Side-chain replacements in a nanobody against a HEAT repeat protein

The starting design is a nanobody that sits against the helices and connecting loops of a HEAT repeat domain-containing protein from Candidatus Thorarchaeota, making most of its contacts through CDR3. All structures and effects on binding described here are computed, not measured.

Target sequence: MPSPEWNRFLENYFGDPYMMWHDGIDEKSVTFLKGKEREKAEDMLIDLLEEGSRYGAIGLRELRSDKAVPILEVLLNDSPGTLAIEIAVALSLIKNSLEYVPKIITALKESRFWFVRIDAARALRRFPSEKVLTSLFETVAKDPDYLVRNHASESILFLHGLQPNISMHKEIFRLMIIEFNPKDKSSIKDALRQYRRCADMIRELVERDGQLRKGPIIEDIWHWKD

Starting nanobody: QVQLVESGGGLVQSGDSLRLSCTASGRLSNFIELGWYRQAPGKRRELVADIVIGISINYADSVKGRFTISRDNTKDTVYLQMNSLKPEDTAVYYCNAVGIESTREYWGKGTQVTVSS

Folding the sequences together gives this model.
């Protein structure tokens, strides 16, 4: 009979794609598997990855699957958006390597989809470096989507050991949520000026109250306190 | 692989209506975004309408109030209802979808809409 851990793994990694995306999954569910169940799960996650699922990459990341490294590397170059981000993160953690971080920065800067840029901004909180910080600050100052600016700012806070909740900082948050009329060039210019000021205030905040976390890679991005 | 097949284009007169359909080879629940784009001769492809599932429906300013995007999950089909058509709406209309698990984009081959005076 399958273990309870096996059933929880299946519910989280092989559930309804919309609900998994909308509600998130328990990524660590695969880590409780042992023995033959763990080996079978690894093989199933490789198959899932080859079908183009980000959850294949996430699961193989959580398993630290050395076996998956060759296929992760092959697929990275042909994968779009969020799939590429999750493959890059998986390779970074499995190999303890920063060589894949540029793929994540490119997705943040260049994807036309705000939901991909959010995924990139969140992923970058694992990588405390000047290049990552520069890209996150540029995102706060320039991204047209409030949610992307929000997630970039929270990754900056996290990287400096501060609670990743920008709404706690009322003056910064007021600037971040400013809307613009996309048909009015004056409105756009005013919003960009305010977003630049927002980025400057975040820089002042983290310089005053934070300290950049030590790298090269932060494995637990769900706990901001050390 | 996901395939998107458009239908419903044609030649109509100014003021007429058309309904475009886009049928996916897989379930619509496999996508984050479903949309319609168009490209007129000599112009860049532009967004006409999209649905980000569970979040938003967006329209280009030039079509607001005249066009409606909708979907039927039982038929795995996305629609674009185009009312009060103008010669300026003449273009090839493309169906677009973004996969939920990969964020890979899929494009149909397009369907021609021509609006005469």
């Amino acid at each position: 009979m399958p273990s309870p851990e096996w059933n929880r793994f299946l519910e989280n990694y092989f559930g309804d794609p919309y609900m998994m995306w909308h509600d998130g999954i328990d990524e660590k569910s695969v880590t409780f598997l042992k023995g033959k169940e763990r080996e079978k799960a690894e093989d199933m996650l490789i198959d899932l990855l080859e079908e183009g699922s980000r959850y294949g990459a996430i699961g193989l990341r959580e398993l630290r699957s050395d076996k998956a490294v060759p296929i992760l590397e092959v697929l990275l170059n042909d994968s779009p958006g969020t799939l590429a981000i999750e493959i890059a993160v998986a390779l970074s953690l499995i190999k303890n390597s920063l060589e894949y971080v540029p793929k994540i920065i490119t997705a943040l800067k260049e994807s036309r989809f705000w939901f991909v840029r959010i995924d990139a901004a969140r992923a970058l909180r694992r990588f405390p470096s000047e290049k990552v910080l520069t890209s996150l600050f540029e995102t706060v100052a320039k991204d047209p989507d409030y949610l992307v600016r929000n997630h970039a700012s929270e990754s900056i806070l996290f990287l400096h050991g501060l609670q990743p909740n920008i709404s706690m900082h009322k003056e910064i948050f007021r600037l971040m949520i400013i809307e613009f009329n996309p048909k009015d060039k004056s409105s756009i210019k005013d919003a960009l000026r305010q977003y630049r000021r927002c980025a400057d205030m975040i820089r002042e905040l983290v310089e005053r109250d934070g300290q950049l976390r030590k790298g090269p890679i932060i494995e637990d991005i769900w706990h901001w306190k050390d | 692989q996901v395939q998107l097949v458009e239908s419903g284009g044609g030649l109509v007169q100014s003021g007429d209506s058309l309904r475009l359909s886009c049928t996916a080879s897989g379930r619509l629940s496999n996508f984050i975004e479903l949309g319609w784009y168009r490209q007129a001769p000599g112009k860049r492809r532009e967004l006409v309408a999209d649905i980000v599932i569970g979040i938003s429906i967006n329209y280009a300013d030039s079509v607001k109030g005249r066009f409606t995007i909708s979907r039927d999950n039982t038929k795995d089909t996305v629609y674009l209802q185009m009312n009060s058509l103008k010669p300026e709406d003449t273009a090839v209309y493309y169906c677009n979808a973004v996969g939920i698990e990969s964020t890979r984009e899929y494009w149909g081959k397009g369907t021609q809409v021509t609006v005469s005076s």

Numbering is sequential along each chain and does not follow an antibody scheme. CDR3 runs from the target's Pro17, Tyr18 and Trp21, past Arg54 and Leu83, to Arg112 and Phe113. CDR1 meets target Trp21 and Phe115, and CDR2 meets Tyr18 and Trp114. In the framework, Tyr37 hydrogen-bonds to target Arg112 and Asp61 forms a salt bridge with target Lys183. Each candidate is built from and compared with the incumbent, the best design so far.

1. R104Y replaces CDR3 Arg104, which lies against the target's loop residue Pro80. Predicted affinity falls sharply, and the candidate cannot be placed reliably on the target. Aromatic rings often stack well on proline, but tyrosine may be a poor substitute here for a flexible, positively charged chain.

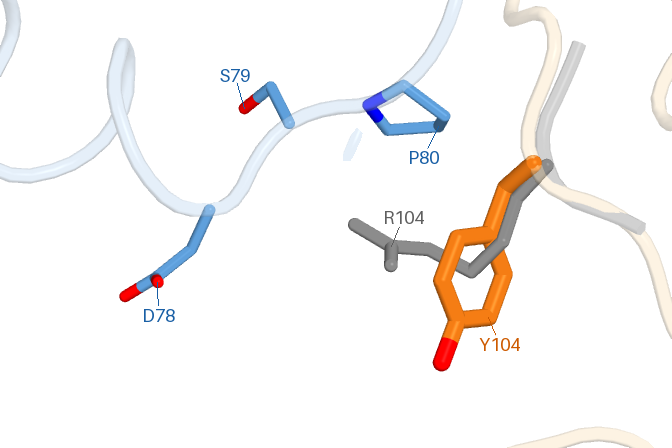
R104Y overlaid on the incumbent's pose near target Asp78, Ser79 and Pro80, with the old side chain gray, the new one orange and target residues blue. In every panel, a dashed line is a polar contact in that particular model; the discussion ignores those that don't recur across predictions.

2. R104T puts a short, branched residue in place of the same arginine beside target Pro80. Predicted binding is much weaker, again with no dependable pose. Since both a large and a small neutral residue fare poorly, arginine's reach or charge probably matters more than bulk.

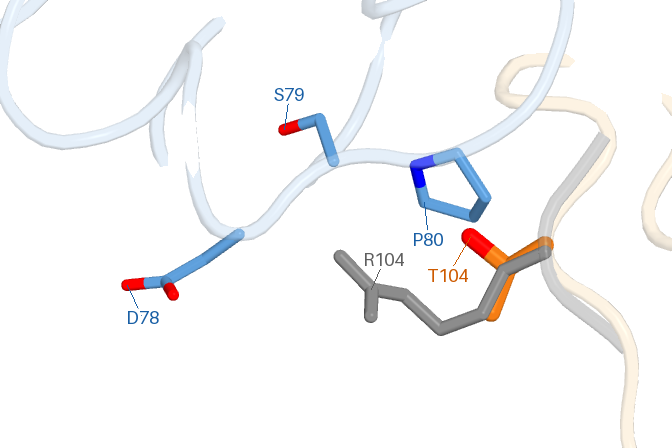
R104T beside target Asp78, Ser79 and Pro80.

3. I100Y enlarges CDR3 Ile100, which nestles among target Pro17, Tyr18 and Trp21 and makes a backbone hydrogen bond to Arg54. The result is a steep fall in predicted affinity and an uncertain placement. The hydrophobic patch may have too little room for a rigid phenol ring.

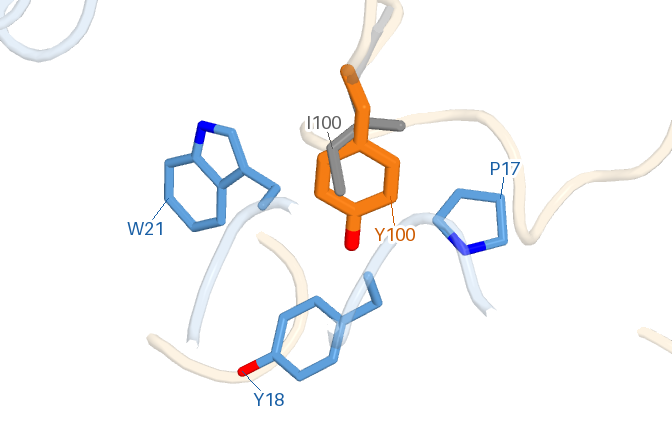
I100Y with target Pro17, Tyr18 and Trp21.

4. I53R and S102R introduce arginines in CDR2 and CDR3. The binder's Ile53 touches target Tyr18, while its Ser102 rests on target Leu83 and shares a main-chain hydrogen bond with it. Predicted binding is far weaker, and no clear pose emerges. Both replacements bring a long, charged chain to a largely nonpolar contact, so either could be responsible.

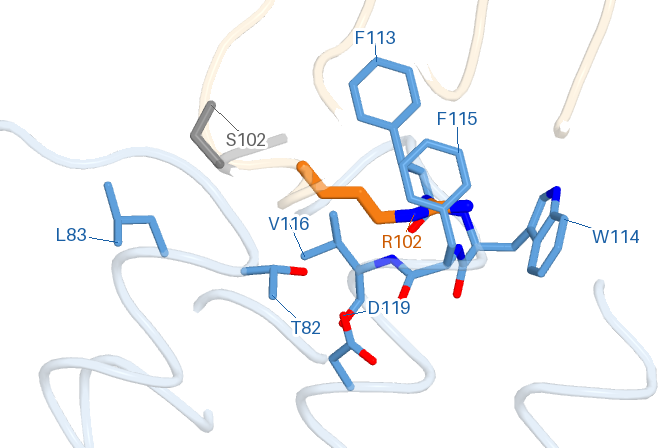
S102R overlaid on the incumbent's pose, near target residues including Thr82, Leu83, Phe115 and Val116.

5. S29T and V52S alter CDR1 Ser29, which only grazes target Tyr18, and CDR2 Val52, which only grazes target Trp114. Predicted affinity rises, and this candidate becomes the incumbent. Thr29 remains marginal and Ser52 makes no consistent contact, but the binder's Ile53 gains target Trp21 while its Ile55 leaves Trp114. A small resettling of CDR2 may explain the gain, which cannot be assigned to either replacement alone.

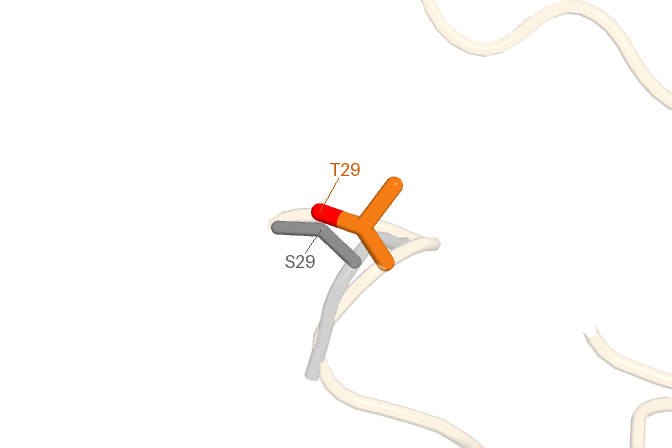
S29T, with no target residue close enough to be drawn.

6. N96V changes Asn96, at the base of CDR3, which has no persistent contact with the target. Predicted binding is weaker, so the incumbent stays. Val96 makes no lasting contact either, leaving the loss unexplained by the interface; an effect on loop shape is possible.

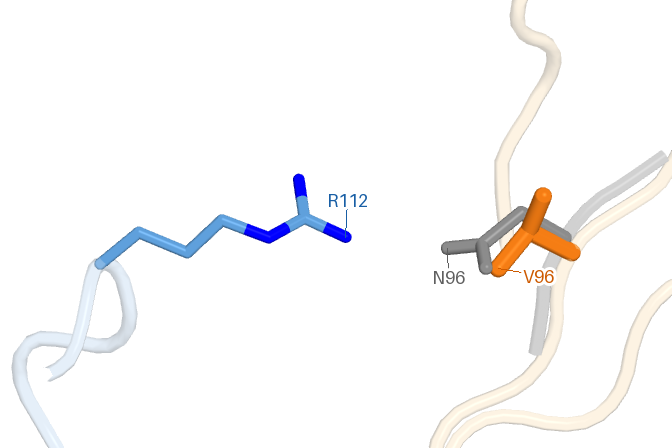
N96V near target Arg112.

7. E105V replaces CDR3 Glu105, which forms a salt bridge with target Arg112 and leans on Phe113. Predicted affinity drops heavily, and the model finds no convincing arrangement. Valine cannot pair with the arginine, which is the likely cause.

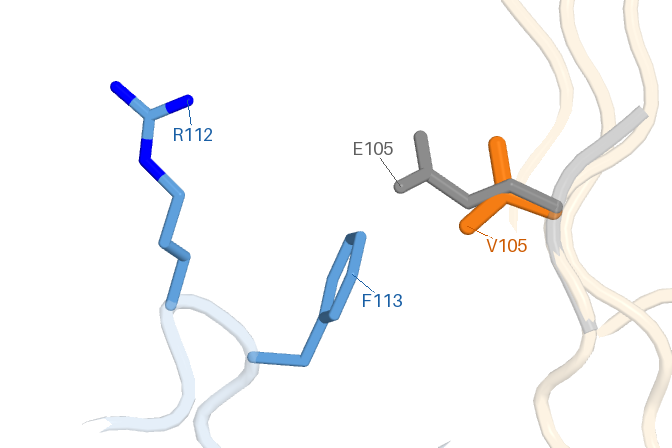
E105V with target Arg112 and Phe113.

8. E105T offers a hydroxyl in place of the carboxylate that pairs with target Arg112, next to Phe113. Here too predicted binding is much weaker and the pose unresolved. Polarity alone appears insufficient, as threonine lacks both the charge and the length of glutamate.

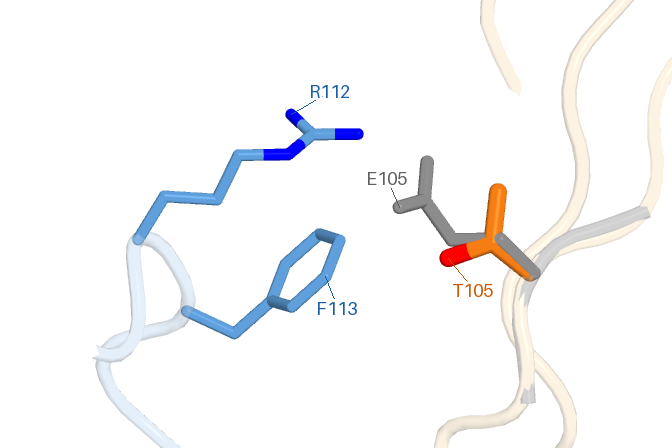
E105T overlaid on the incumbent's pose beside target Arg112 and Phe113.

9. S102N modestly enlarges the CDR3 serine that contacts and hydrogen-bonds to target Leu83. Predicted affinity falls. Asn102 still touches Leu83 but loses the main-chain bond, and the binder's Ile100 and Glu101 also lose backbone hydrogen bonding to target Arg54. The extra bulk seems to push the loop out of its close fit.

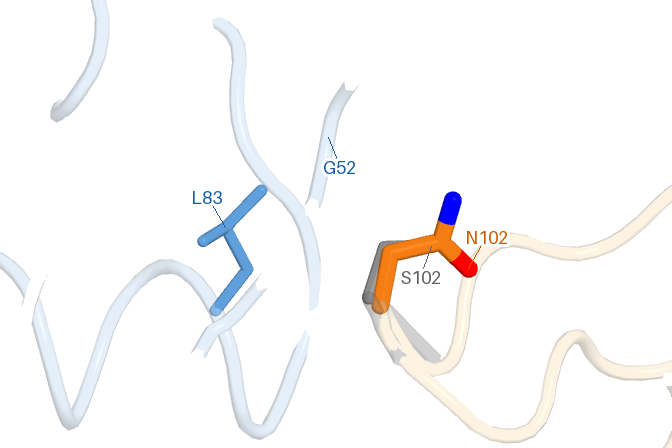
S102N near target Gly52 and Leu83.

10. R104N tests a small amide in place of the CDR3 arginine that meets target Pro80. Far weaker predicted binding follows, without a trustworthy pose. The Pro80 contact alone hardly explains why tyrosine, threonine and asparagine all cost so much. All remove a positive charge near target Asp78, although the incumbent shows no salt bridge there.

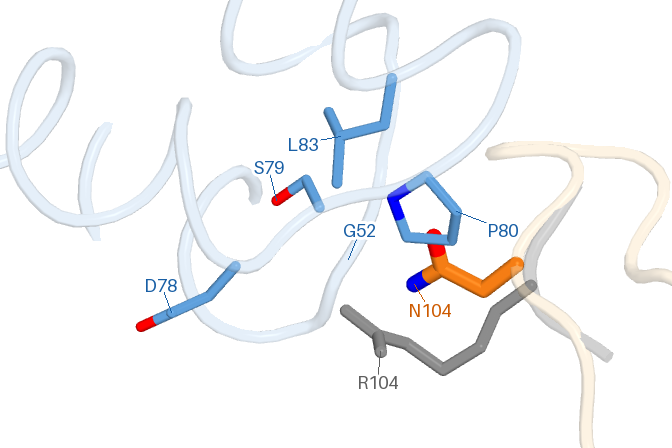
R104N with target residues including Asp78, Pro80 and Leu83.

11. S102T and E105Q make conservative changes in CDR3, to the serine on target Leu83 and the glutamate paired with target Arg112. Predicted affinity falls a long way, and the binder's position is left uncertain. Threonine adds bulk at an apparently tight spot and glutamine removes the charge, but their effects cannot be separated.

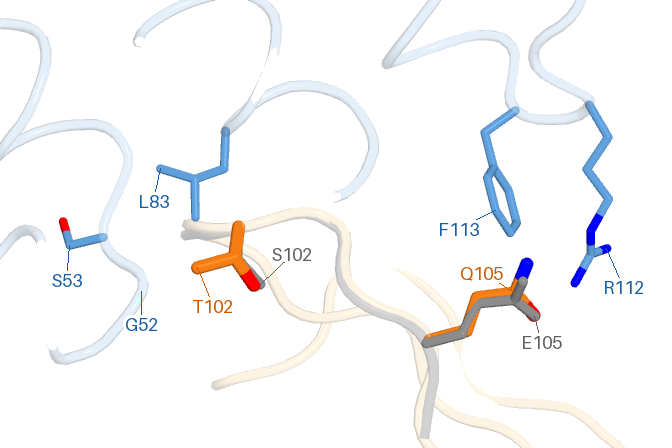
S102T and E105Q overlaid on the incumbent's pose, near target residues including Leu83, Arg112 and Phe113.

12. S102L places a hydrophobic residue where the binder's serine sits against, and bonds to, target Leu83. Predicted binding is much weaker, with no settled pose. Although leucine matches its neighbor chemically, it probably crowds the backbone's approach, in keeping with the other enlargements at this position.

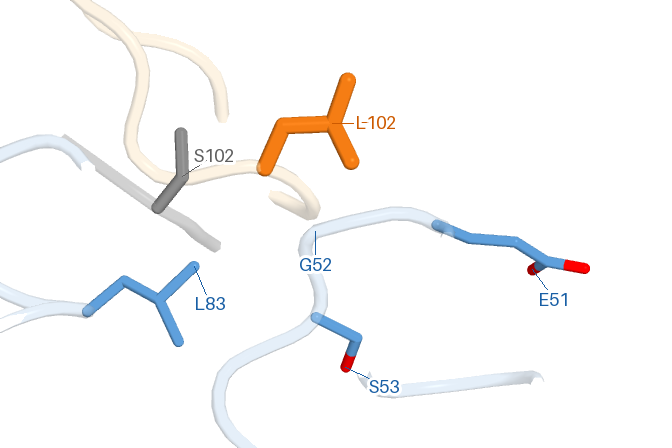
S102L with target Glu51, Gly52, Ser53 and Leu83.

13. E33D shortens CDR1 Glu33, which rests against target Phe115. Predicted binding is stronger, and the candidate takes over as incumbent. Asp33 keeps the same contact, so the contacts do not account for the gain. The shorter acid may simply fit more easily beside the ring.

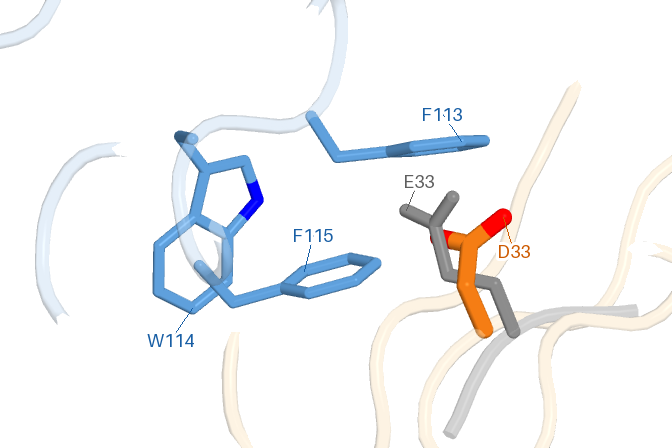
E33D beside target Phe113, Trp114 and Phe115.

14. S52W and E105L add hydrophobic bulk at CDR2 Ser52, which brushes target Trp114 in the incumbent, and at CDR3 Glu105, the partner of target Arg112 and Phe113. Predicted affinity falls sharply. The binder adopts a different pose: Trp52 hydrogen-bonds to the backbone of target Ser167 and contacts Lys170, Phe173, Arg174 and Ile177, while Leu105 meets target Lys170, Glu171 and Arg174. Losing the salt bridge could explain the move, as earlier replacements at 105 suggest, though the tryptophan may contribute.

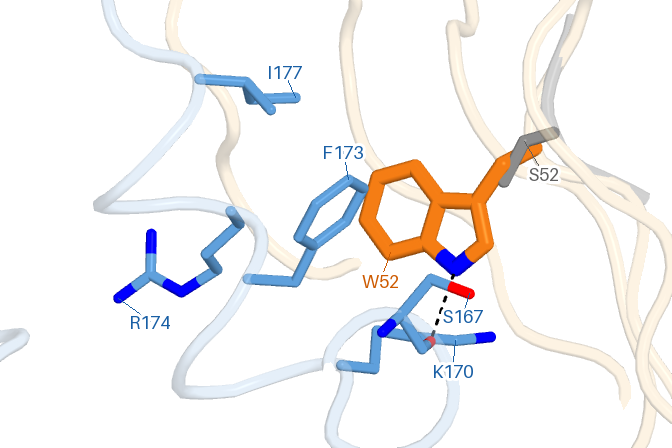
S52W, with the incumbent overlaid on the candidate's pose, beside target Ser167, Lys170, Phe173, Arg174 and Ile177.

15. S56R lengthens CDR2 Ser56, which has no regular contact with the target. Predicted affinity rises, making this the new incumbent. Arg56 lies along target Trp114 and forms a salt bridge with Asp145. Its length and charge appear to suit an aromatic ring and an acid that serine could not engage.

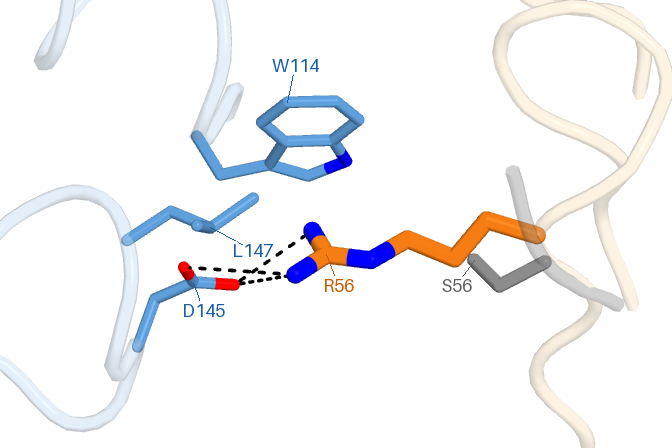
S56R with target Trp114, Asp145 and Leu147.

16. I100A trims the CDR3 isoleucine seated among target Pro17, Tyr18 and Trp21. The candidate has weaker predicted binding and is set aside. Ala100 keeps Trp21 and the backbone bond to target Arg54 but loses Pro17 and Tyr18. The binder's Glu101 also loses Pro17, while gaining a hydrogen bond to target Ser53. Alanine apparently underfills a patch that tyrosine overfills.

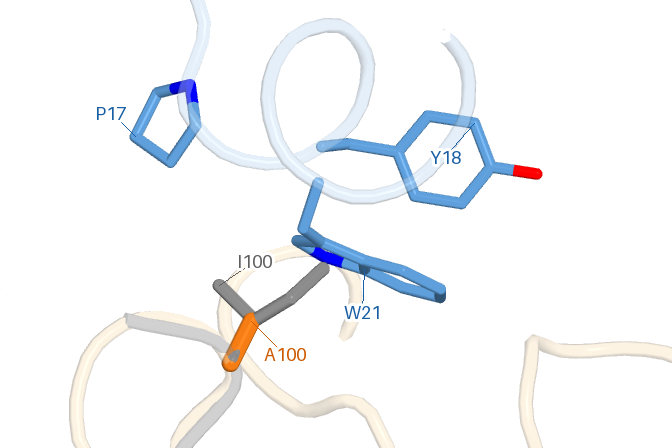
I100A with target Pro17, Tyr18 and Trp21.

The best design is candidate 15, carrying S29T, E33D, V52S and S56R. Its predicted binding is far stronger than that of the starting design, and its interface is modelled with confidence. In this model the binder's Ser52 hydrogen-bonds to target Trp114, which Ile53 and Arg56 also contact.

Final nanobody: QVQLVESGGGLVQSGDSLRLSCTASGRLTNFIDLGWYRQAPGKRRELVADISIGIRINYADSVKGRFTISRDNTKDTVYLQMNSLKPEDTAVYYCNAVGIESTREYWGKGTQVTVSS

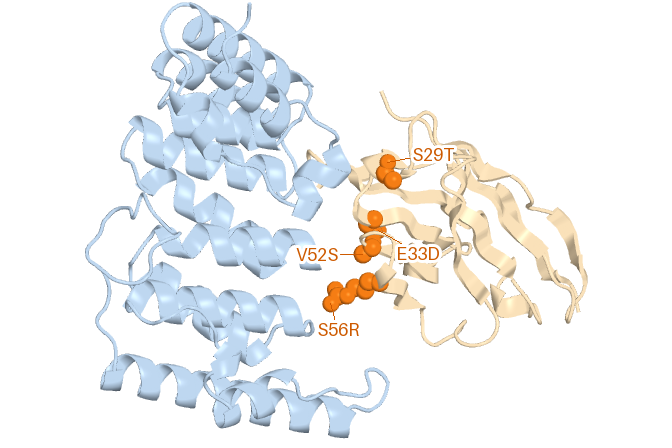
The final complex, with the target pale blue, the binder pale orange and side chains that differ from the start shown as orange spheres.

The predictions favor keeping the CDR3 core intact. They call for a medium-sized aliphatic residue at binder position 100 against target Pro17, Tyr18 and Trp21, and a small serine at 102, which lets the backbone bond to target Leu83 and Arg54. They also favor arginine at 104 by target Pro80 and glutamate at 105 opposite target Arg112. The binder's Ile32, Val98 and Thr103 cover target Phe115, and Glu101 bonds to Arg54, though these positions remain untested.

The predicted gains come from CDR1 and CDR2: a shorter acid at 33 beside target Phe115, an arginine at 56 reaching target Trp114 and Asp145, and Thr29 and Ser52 taken together. The predictions argue against added bulk at 102, a much larger or smaller residue at 100, loss of charge at 104 or 105, and valine at 96.